# Tuning a nanobody against an SMI1/KNR4 family protein

The target, an SMI1/KNR4 family protein: MNHIKFTNILIACNWRFEESQVKINTATAQDTVKERLSKTPRSFLEFVEYFDLLANAEDNIWFISIKDYFKDNIGEGLSWNEFELQSLEYSDGQEKEDVIKFWNDHLPFMMSVKSDYAFVAIVLNGEHKGQIVTGNEPEYEDTVTLANSLGEFFEKYILVLKGELEEPALKLFI

The starting binder, a 114-residue nanobody: QVQLVESGGGLVQVGGSLRLSCVVSGSGVTLTIMGWYRQAPGKRREMVADIRGSGRTDYAGSVKGRFTISRDNAKKTSYLQMNNVKPEDTGVYYCRLLDRTAYWGQGTQVTVSS

The two are predicted to dock like this:
């Protein structure tokens, strides 16, 4: 499923949508998120560049836009890396090194604060590159695989959202 | 328009107790994560406590065991019970409702006197 079809289905489900006004070239981005974005497939970049806002009606489940990755403003909501920062704050020694390594290989693109803090991310390196995983507090880095690609995730999420598929790992995103 | 209104601040003696309240109002508001932050003079605003929709809580290390956050969803209210207060607890206390955007109250002063 492509991102345009996915977004249109979400809009039909009363999701809030604002189409992007300006395309951002990630090749000129600062280094905070630049390396992780450079490892994503083109279809991922096309998705996060498509919207300025894509959130459910309650504004407690949302997708992260390209503009959100380049924001470093604190106090205007959750940053794209909020759960990474929380995990780093509560870890030390070797545990902190493992947290850093995990997040260098994962880019979150969906967040939920509906109940517990939760994310959906794309895997950036290794055998599982391009896979879509989910994690939640308290052990964010203990993830579950949702799909083998972004397009497969879009199809799965729509089925779960419509009640046509049971997926316990997506419970926090409904 | 979403509005957050704190109450219950004031003067409290060292070792005493104080209860802060935050009422959320406005049409179409969905309660998500409700939190309390504080700012002492010359310091950054810091997290004190939050409570998720699930009821899970988190606390700053400096208040753990002394402060308790709770919520009453029917009243759209969060509470911060402050026990055994210390001079370092002095500051302006802000409530927060956390969605994709952040909503803040105006703040209520807490002053711990010896």
């Amino acid at each position: 499923m492509n991102h345009i079809k996915f977004t249109n289905i979400l809009i039909a489900c009363n999701w809030r949508f604002e189409e992007s006004q300006v395309k951002i070239n990630t090749a000129t981005a600062q280094d905070t998120v630049k390396e992780r974005l450079s490892k994503t497939p083109r279809s991922f970049l096309e998705f996060v560049e498509y919207f300025d806002l894509l959130a459910n009606a309650e504004d407690n489940i949302w997708f992260i836009s390209i503009k959100d990755y380049f924001k470093d403003n604190i106090g205007e909501g959750l940053s794209w890396n909020e759960f990474e920062l929380q995990s780093l704050e509560y870890s030390d020694g070797q545990e902190k090194e493992d947290v850093i390594k995990f997040w260098n290989d994962h880019l979150p693109f969906m967040m939920s604060v509906k109940s517990d803090y939760a994310f959906v991310a794309i895997v950036l390196n290794g055998e599982h590159k391009g896979q879509i995983v989910t994690g939640n507090e308290p052990e964010y880095e203990d993830t579950v695989t949702l799909a083998n690609s972004l397009g497969e995730f879009f199809e799965k999420y729509i089925l779960v959202l419509k009640g046509e598929l049971e997926e316990p790992a997506l419970k926090l995103f409904i | 328009q979403v509005q957050l209104v704190e109450s219950g601040g004031g003067l409290v003696q060292v070792g005493g107790s104080l209860r802060l309240s935050c009422v959320v109002s406005g049409s179409g508001v969905t309660l998500t994560i409700m939190g309390w932050y504080r700012q002492a003079p010359g310091k950054r605003r810091e997290m004190v406590a939050d409570i998720r929709g699930s009821g899970r809580t988190d606390y700053a290390g400096s208040v753990k065991g002394r402060f308790t956050i709770s919520r009453d969803n029917a009243k759209k209210t969060s509470y911060l019970q402050m026990n055994n207060v210390k001079p370092e607890d002095t500051g302006v206390y802000y409530c927060r409702l956390l969605d994709r955007t952040a909503y803040w109250g105006q703040g209520t002063q807490v002053t711990v006197s010896s």

The target site combines strand residues, including Leu53 and Trp62, with loops carrying acidic groups (Glu58, Asp59, Asp116, Glu137) and hydrophobic or aromatic ones (Leu78, Val113, Tyr117). The nanobody meets it through its binding loops, CDR1, CDR2 and CDR3. Numbering runs sequentially along each chain rather than following an antibody scheme.

All structures and binding effects here are computed, not measured. In each trial, a script makes substitutions in the parent sequence, the best binder so far.

## Trial 1: Arg56 in CDR2

Is changing arginine 56 to glycine predicted to hold the target more firmly than the parent sequence does?

Result: No, far less firmly. Arg56 rests against target Glu137, and glycine removes that positive side chain. The variant cannot be placed reliably, so its contacts are unknown.

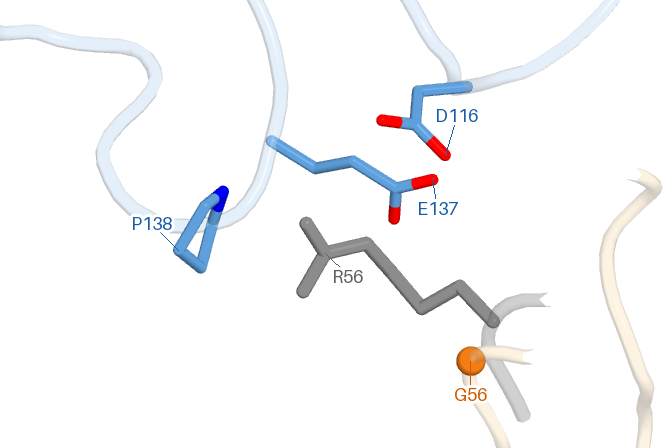
Arginine 56 to glycine, old side chain gray and new residue orange, with target Asp116, Glu137 and Pro138 in blue. The close-ups each come from a single predicted structure, whose polar contacts are dashed; some don't hold up in repeat predictions, and the text doesn't count them.

## Trial 2: Arg52 in CDR2

For predicted binding, is arginine 52 to glycine an improvement or a regression?

Result: A regression. Arg52 lies against target Tyr117 and forms a salt bridge with target Glu137. Glycine can supply neither, which may explain why no dependable binding arrangement emerges.

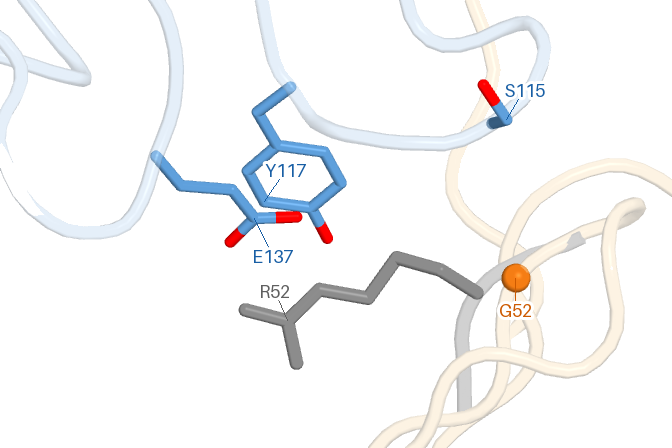
Arginine 52 to glycine, with target Ser115, Tyr117 and Glu137.

## Trial 3: Arg52 in CDR2, Arg96 in CDR3

What is the computed effect on binding of arginine 52 to tyrosine plus arginine 96 to asparagine?

Result: Negative. The variant's placement is uncertain. Tyrosine cannot keep the salt bridge to target Glu137, while Arg96 only grazes target Gly77, but either substitution could contribute.

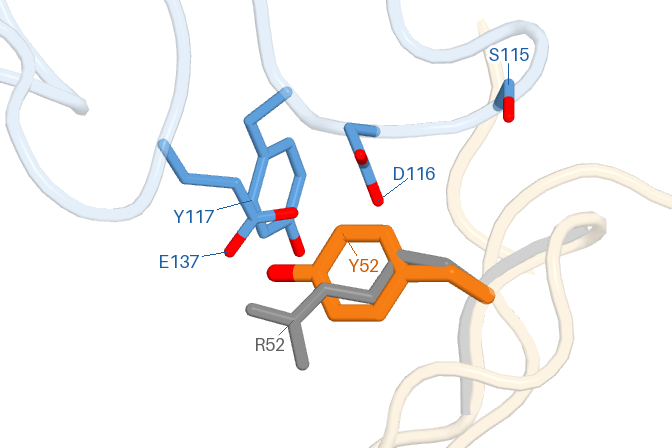
Arginine 52 to tyrosine, overlaid on the parent's pose, with target Tyr117 and Glu137.

## Trial 4: Arg100 in CDR3

Does arginine 100 to phenylalanine tighten the modelled grip?

Result: No, it loosens greatly, with no clear pose. Arg100 contacts target Leu53 and Trp62 and pairs with the charge of target Asp59. A neutral ring apparently cannot do both jobs.

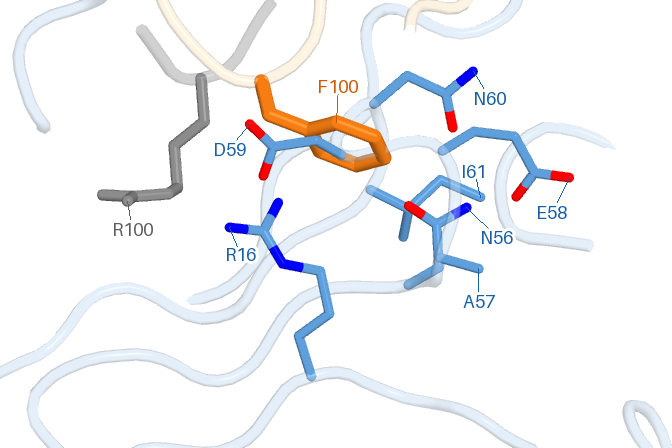
Arginine 100 to phenylalanine, overlaid on the parent's pose, with target Glu58, Asp59 and Asn60.

## Trial 5: Thr30 in CDR1

Is threonine 30 to arginine a step forward or back for predicted binding?

Result: A large step back. Thr30 sits against target Glu58, so a positive charge looks attractive, yet the variant finds no convincing placement. Arginine may be too bulky here.

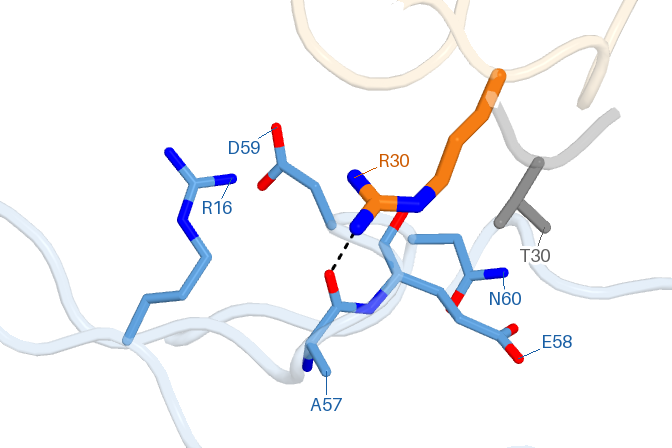
Threonine 30 to arginine, with target Arg16, Glu58 and Asp59.

## Trial 6: Arg100 in CDR3

What effect is arginine 100 to glycine expected to have on binding?

Result: Strongly negative. The pose is unresolved, plausibly because glycine has nothing with which to reach target Leu53, Asp59 and Trp62.

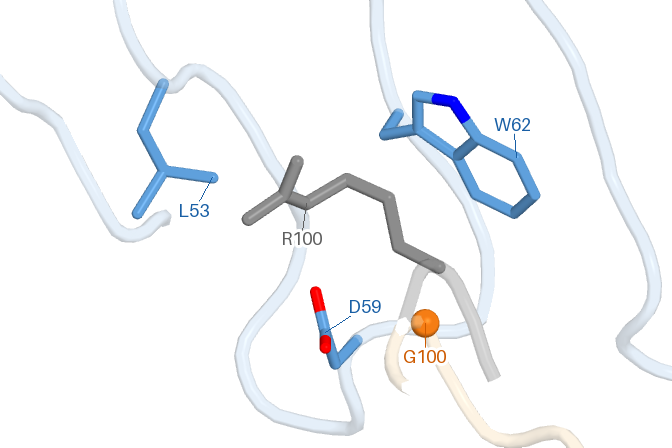
Arginine 100 to glycine, overlaid on the parent's pose, with target Leu53, Asp59 and Trp62.

## Trial 7: Ile33 in CDR1

With isoleucine 33 to alanine, is the target predicted to be bound more firmly?

Result: Yes, far more firmly. Ile33 touches target Val113 and Tyr117. Alanine keeps only the tyrosine contact, and binder Asp50 gains a hydrogen bond to that same tyrosine. Less bulk may let the surfaces settle together. Ala33 joins the parent sequence.

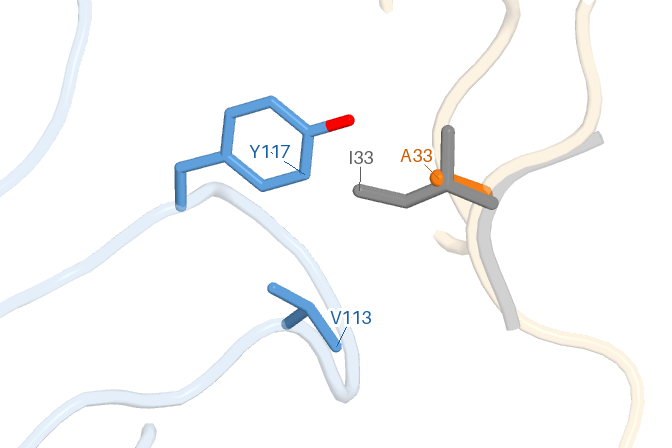
Isoleucine 33 to alanine, with target Val113 and Tyr117.

## Trial 8: Asp50 in CDR2, Arg100 in CDR3

Do aspartate 50 to serine and arginine 100 to alanine improve or worsen computed binding?

Result: They worsen it sharply, leaving no trustworthy pose. Shorter side chains probably sacrifice Asp50's hydrogen bond to target Tyr117 and Arg100's hold on target Leu53, Asp59 and Trp62. Their individual costs are unknown.

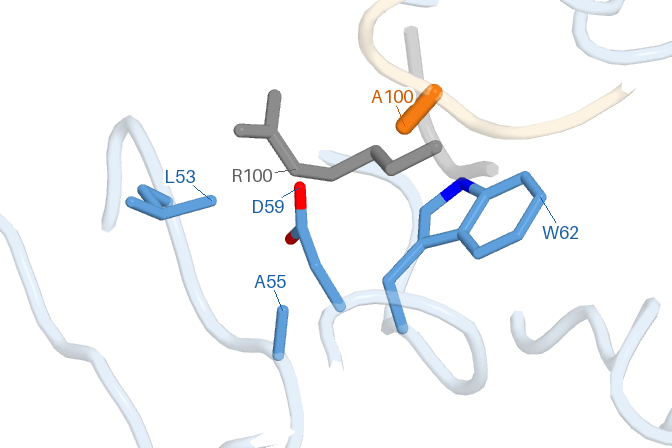
Arginine 100 to alanine, overlaid on the parent's pose, with target Leu53, Asp59 and Trp62.

## Trial 9: Arg56 in CDR2

How does arginine 56 to serine affect predicted binding?

Result: Very negatively. Arg56 now contacts target Pro138 and forms a salt bridge with target Glu137. Serine instead hydrogen-bonds to target Asp116, and binder Leu98 loses target Leu78. Reach and positive charge both seem to matter.

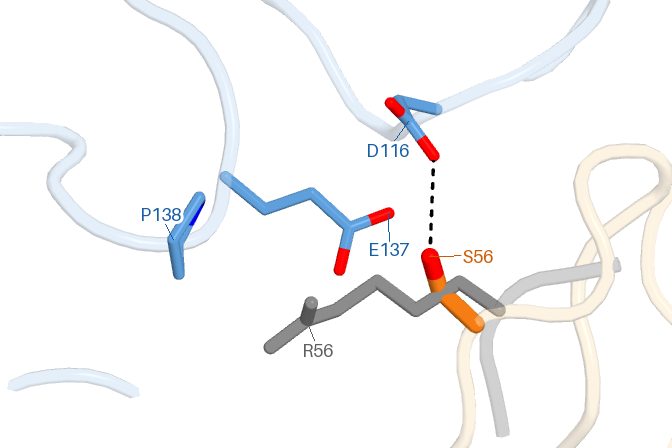
Arginine 56 to serine, with target Asp116, Glu137 and Pro138.

## Trial 10: Thr32 in CDR1

Does threonine 32 to serine give a firmer modelled hold?

Result: Yes, firmer. Thr32 leans on target Asn60, whereas serine hydrogen-bonds to it and touches target Val113. Binder Ala102 also gains a backbone hydrogen bond with target Glu76. Dropping a methyl group may allow a better fit. Ser32 is carried forward.

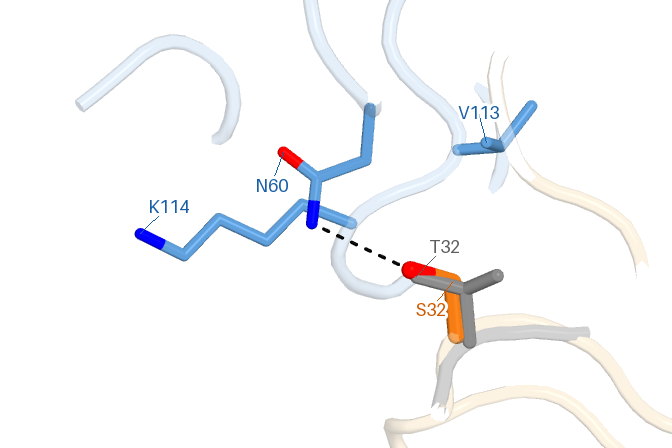
Threonine 32 to serine, with target Asn60, Val113 and Lys114.

## Trial 11: Arg52 in CDR2

Is arginine 52 to leucine a gain or a loss in expected affinity?

Result: A large loss. Leucine still touches target Tyr117 and Glu137, but the salt bridge and the target Ser115 contact disappear, as does binder Asp50's hydrogen bond. Hydrophobic contact alone appears insufficient.

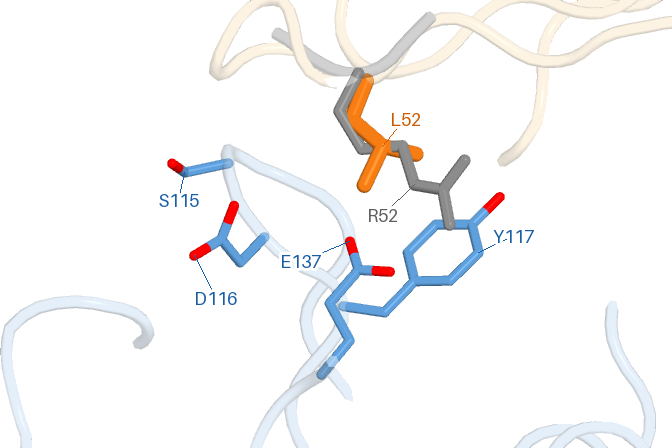
Arginine 52 to leucine, with target Ser115, Tyr117 and Glu137.

## Trial 12: Leu98 in CDR3

What does leucine 98 to phenylalanine do to predicted binding?

Result: It weakens it greatly. Leucine nestles against target Leu78, while phenylalanine merely brushes target Val113 and Tyr117. Binder Thr101 gains a hydrogen bond to target Asp59, but binder Asp50 and Ala102 lose theirs, suggesting that the ring displaces the loop.

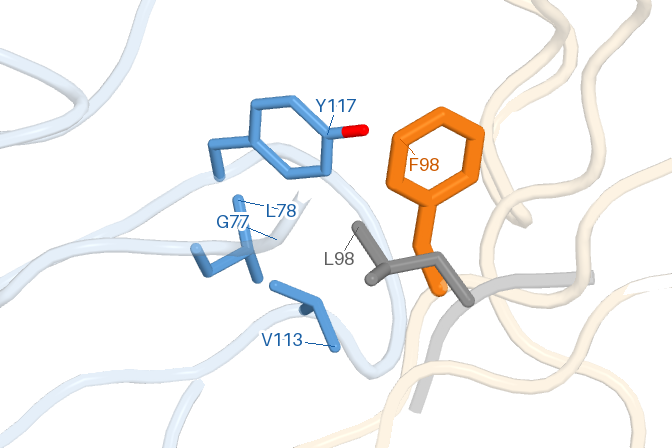
Leucine 98 to phenylalanine, with target Leu78, Val113 and Tyr117.

## Trial 13: Asp99 and Thr101 in CDR3

Are aspartate 99 to leucine and threonine 101 to leucine predicted to strengthen binding?

Result: Yes, they are. Both positions only skim the target before and after, although binder Thr30 gains a hydrogen bond to target Glu58. Removing a negative charge near target Glu58 and Asp59 may help, but neither substitution is tested alone. Both enter the parent sequence.

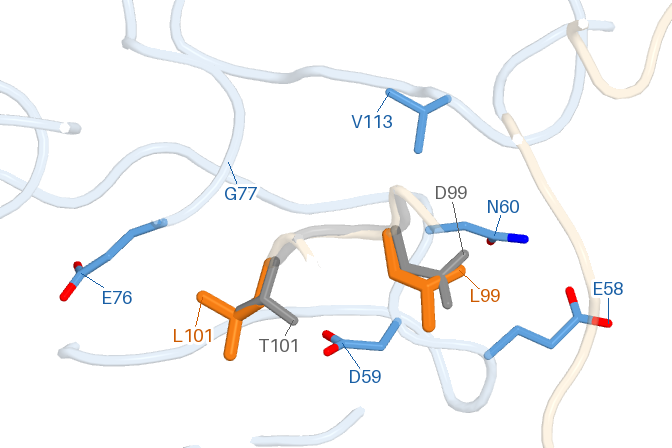
Aspartate 99 and threonine 101 to leucine, with target Glu58, Asp59 and Glu76.

## Trial 14: Ser54 in CDR2, Tyr103 in CDR3

For computed binding, is serine 54 to threonine plus tyrosine 103 to methionine an improvement or a regression?

Result: A regression. Threonine keeps the hydrogen bond to target Asp116 and adds contact with target Ser115. Methionine gives up a glancing contact with target Asp59. These changes do not explain the decline.

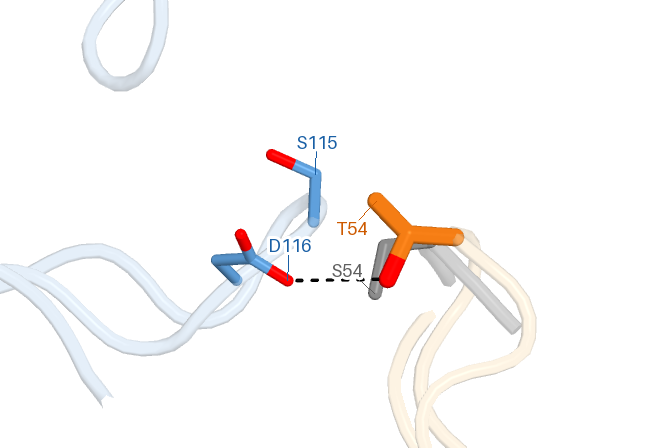
Serine 54 to threonine, with target Ser115 and Asp116.

## Trial 15: Ser54 in CDR2

What is the predicted binding effect of serine 54 to arginine?

Result: Negative. The hydrogen bond moves from target Asp116 to target Ser115, and the arginine approaches target Lys171, which probably repels it. Binder Arg56 also loses a salt bridge to target Asp116.

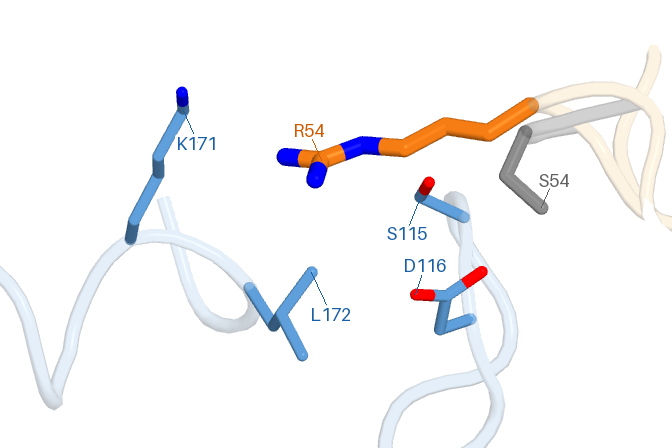
Serine 54 to arginine, with target Ser115, Asp116 and Lys171.

## Trial 16: Leu98 and Leu101 in CDR3

Do leucine 98 to lysine and leucine 101 to tyrosine make modelled binding tighter?

Result: No, much weaker. Position 98 loses its close fit against target Leu78 and Tyr117, while position 101 stays peripheral. Binder Gly53, Ser54 and Leu99 gain contacts, but Arg100 no longer presses against target Asp59. A charge may suit the hydrophobic patch poorly, though either substitution could be responsible.

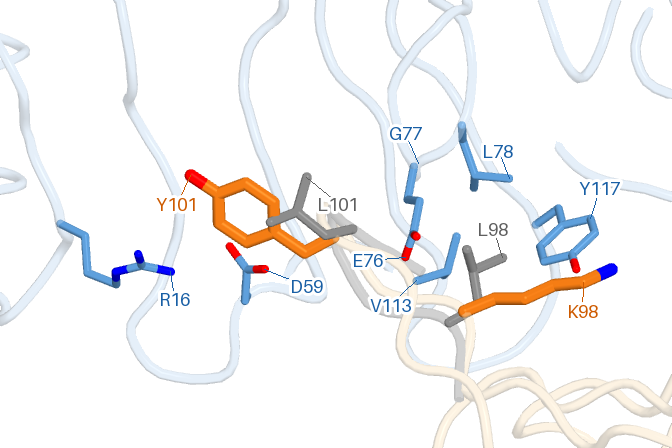
Leucine 98 to lysine and leucine 101 to tyrosine, with target Asp59, Glu76, Leu78 and Tyr117.

## Trial 17: Asp50 in CDR2

Is aspartate 50 to glutamine better or worse for predicted binding?

Result: Neither; it performs about on par. Asp50 by now makes only faint contact with target Tyr117. Glutamine forms a hydrogen bond there without evident benefit, so the parent sequence stays.

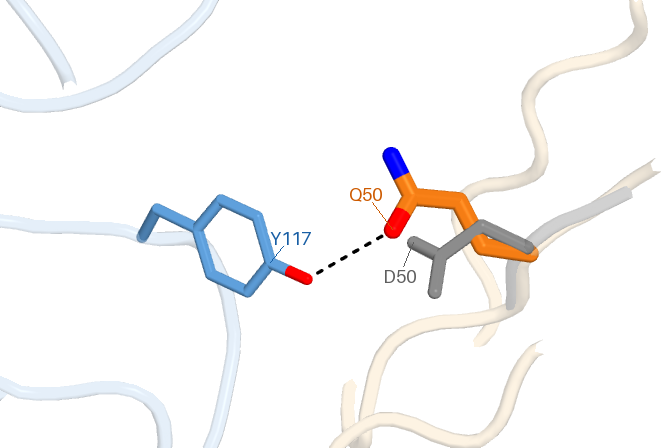
Aspartate 50 to glutamine, with target Tyr117.

## What this target wants

The best design comes from trial 13, carries Ser32, Ala33, Leu99 and Leu101, and is predicted to bind far better than the start, with a confidently modelled interface.

Its sequence: QVQLVESGGGLVQVGGSLRLSCVVSGSGVTLSAMGWYRQAPGKRREMVADIRGSGRTDYAGSVKGRFTISRDNAKKTSYLQMNNVKPEDTGVYYCRLLLRLAYWGQGTQVTVSS

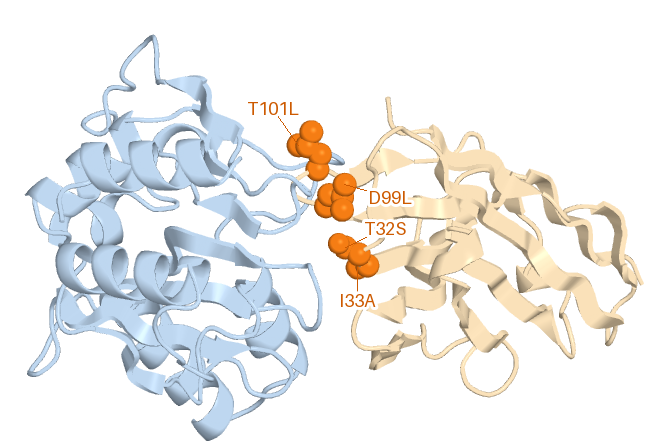
The final complex, target pale blue and binder pale orange, with side chains that differ from the start as orange spheres.

The predictions favor arginines at binder positions 52, 56 and 100, where they combine close packing with salt bridges. Arg52 pairs with target Glu137, Arg56 with target Asp116 and Glu137, and Arg100 with target Asp59 while resting on target Leu53 and Trp62.

Around them, the predictions favor small side chains: Ala33 against target Tyr117, and Thr30, Ser32 and Ser54 hydrogen-bonding to target Glu58, Asn60 and Asp116, respectively. In CDR3, Leu98 suits target Leu78 and Tyr117, Ala102 bonds through its backbone to target Glu76, and Leu99 and Leu101 are favored as a pair.

The predictions argue against replacing those arginines, putting a bulky ring at position 98, or adding arginine at 30 or 54. Even on this acidic surface, positive charge seems to help only where it fits.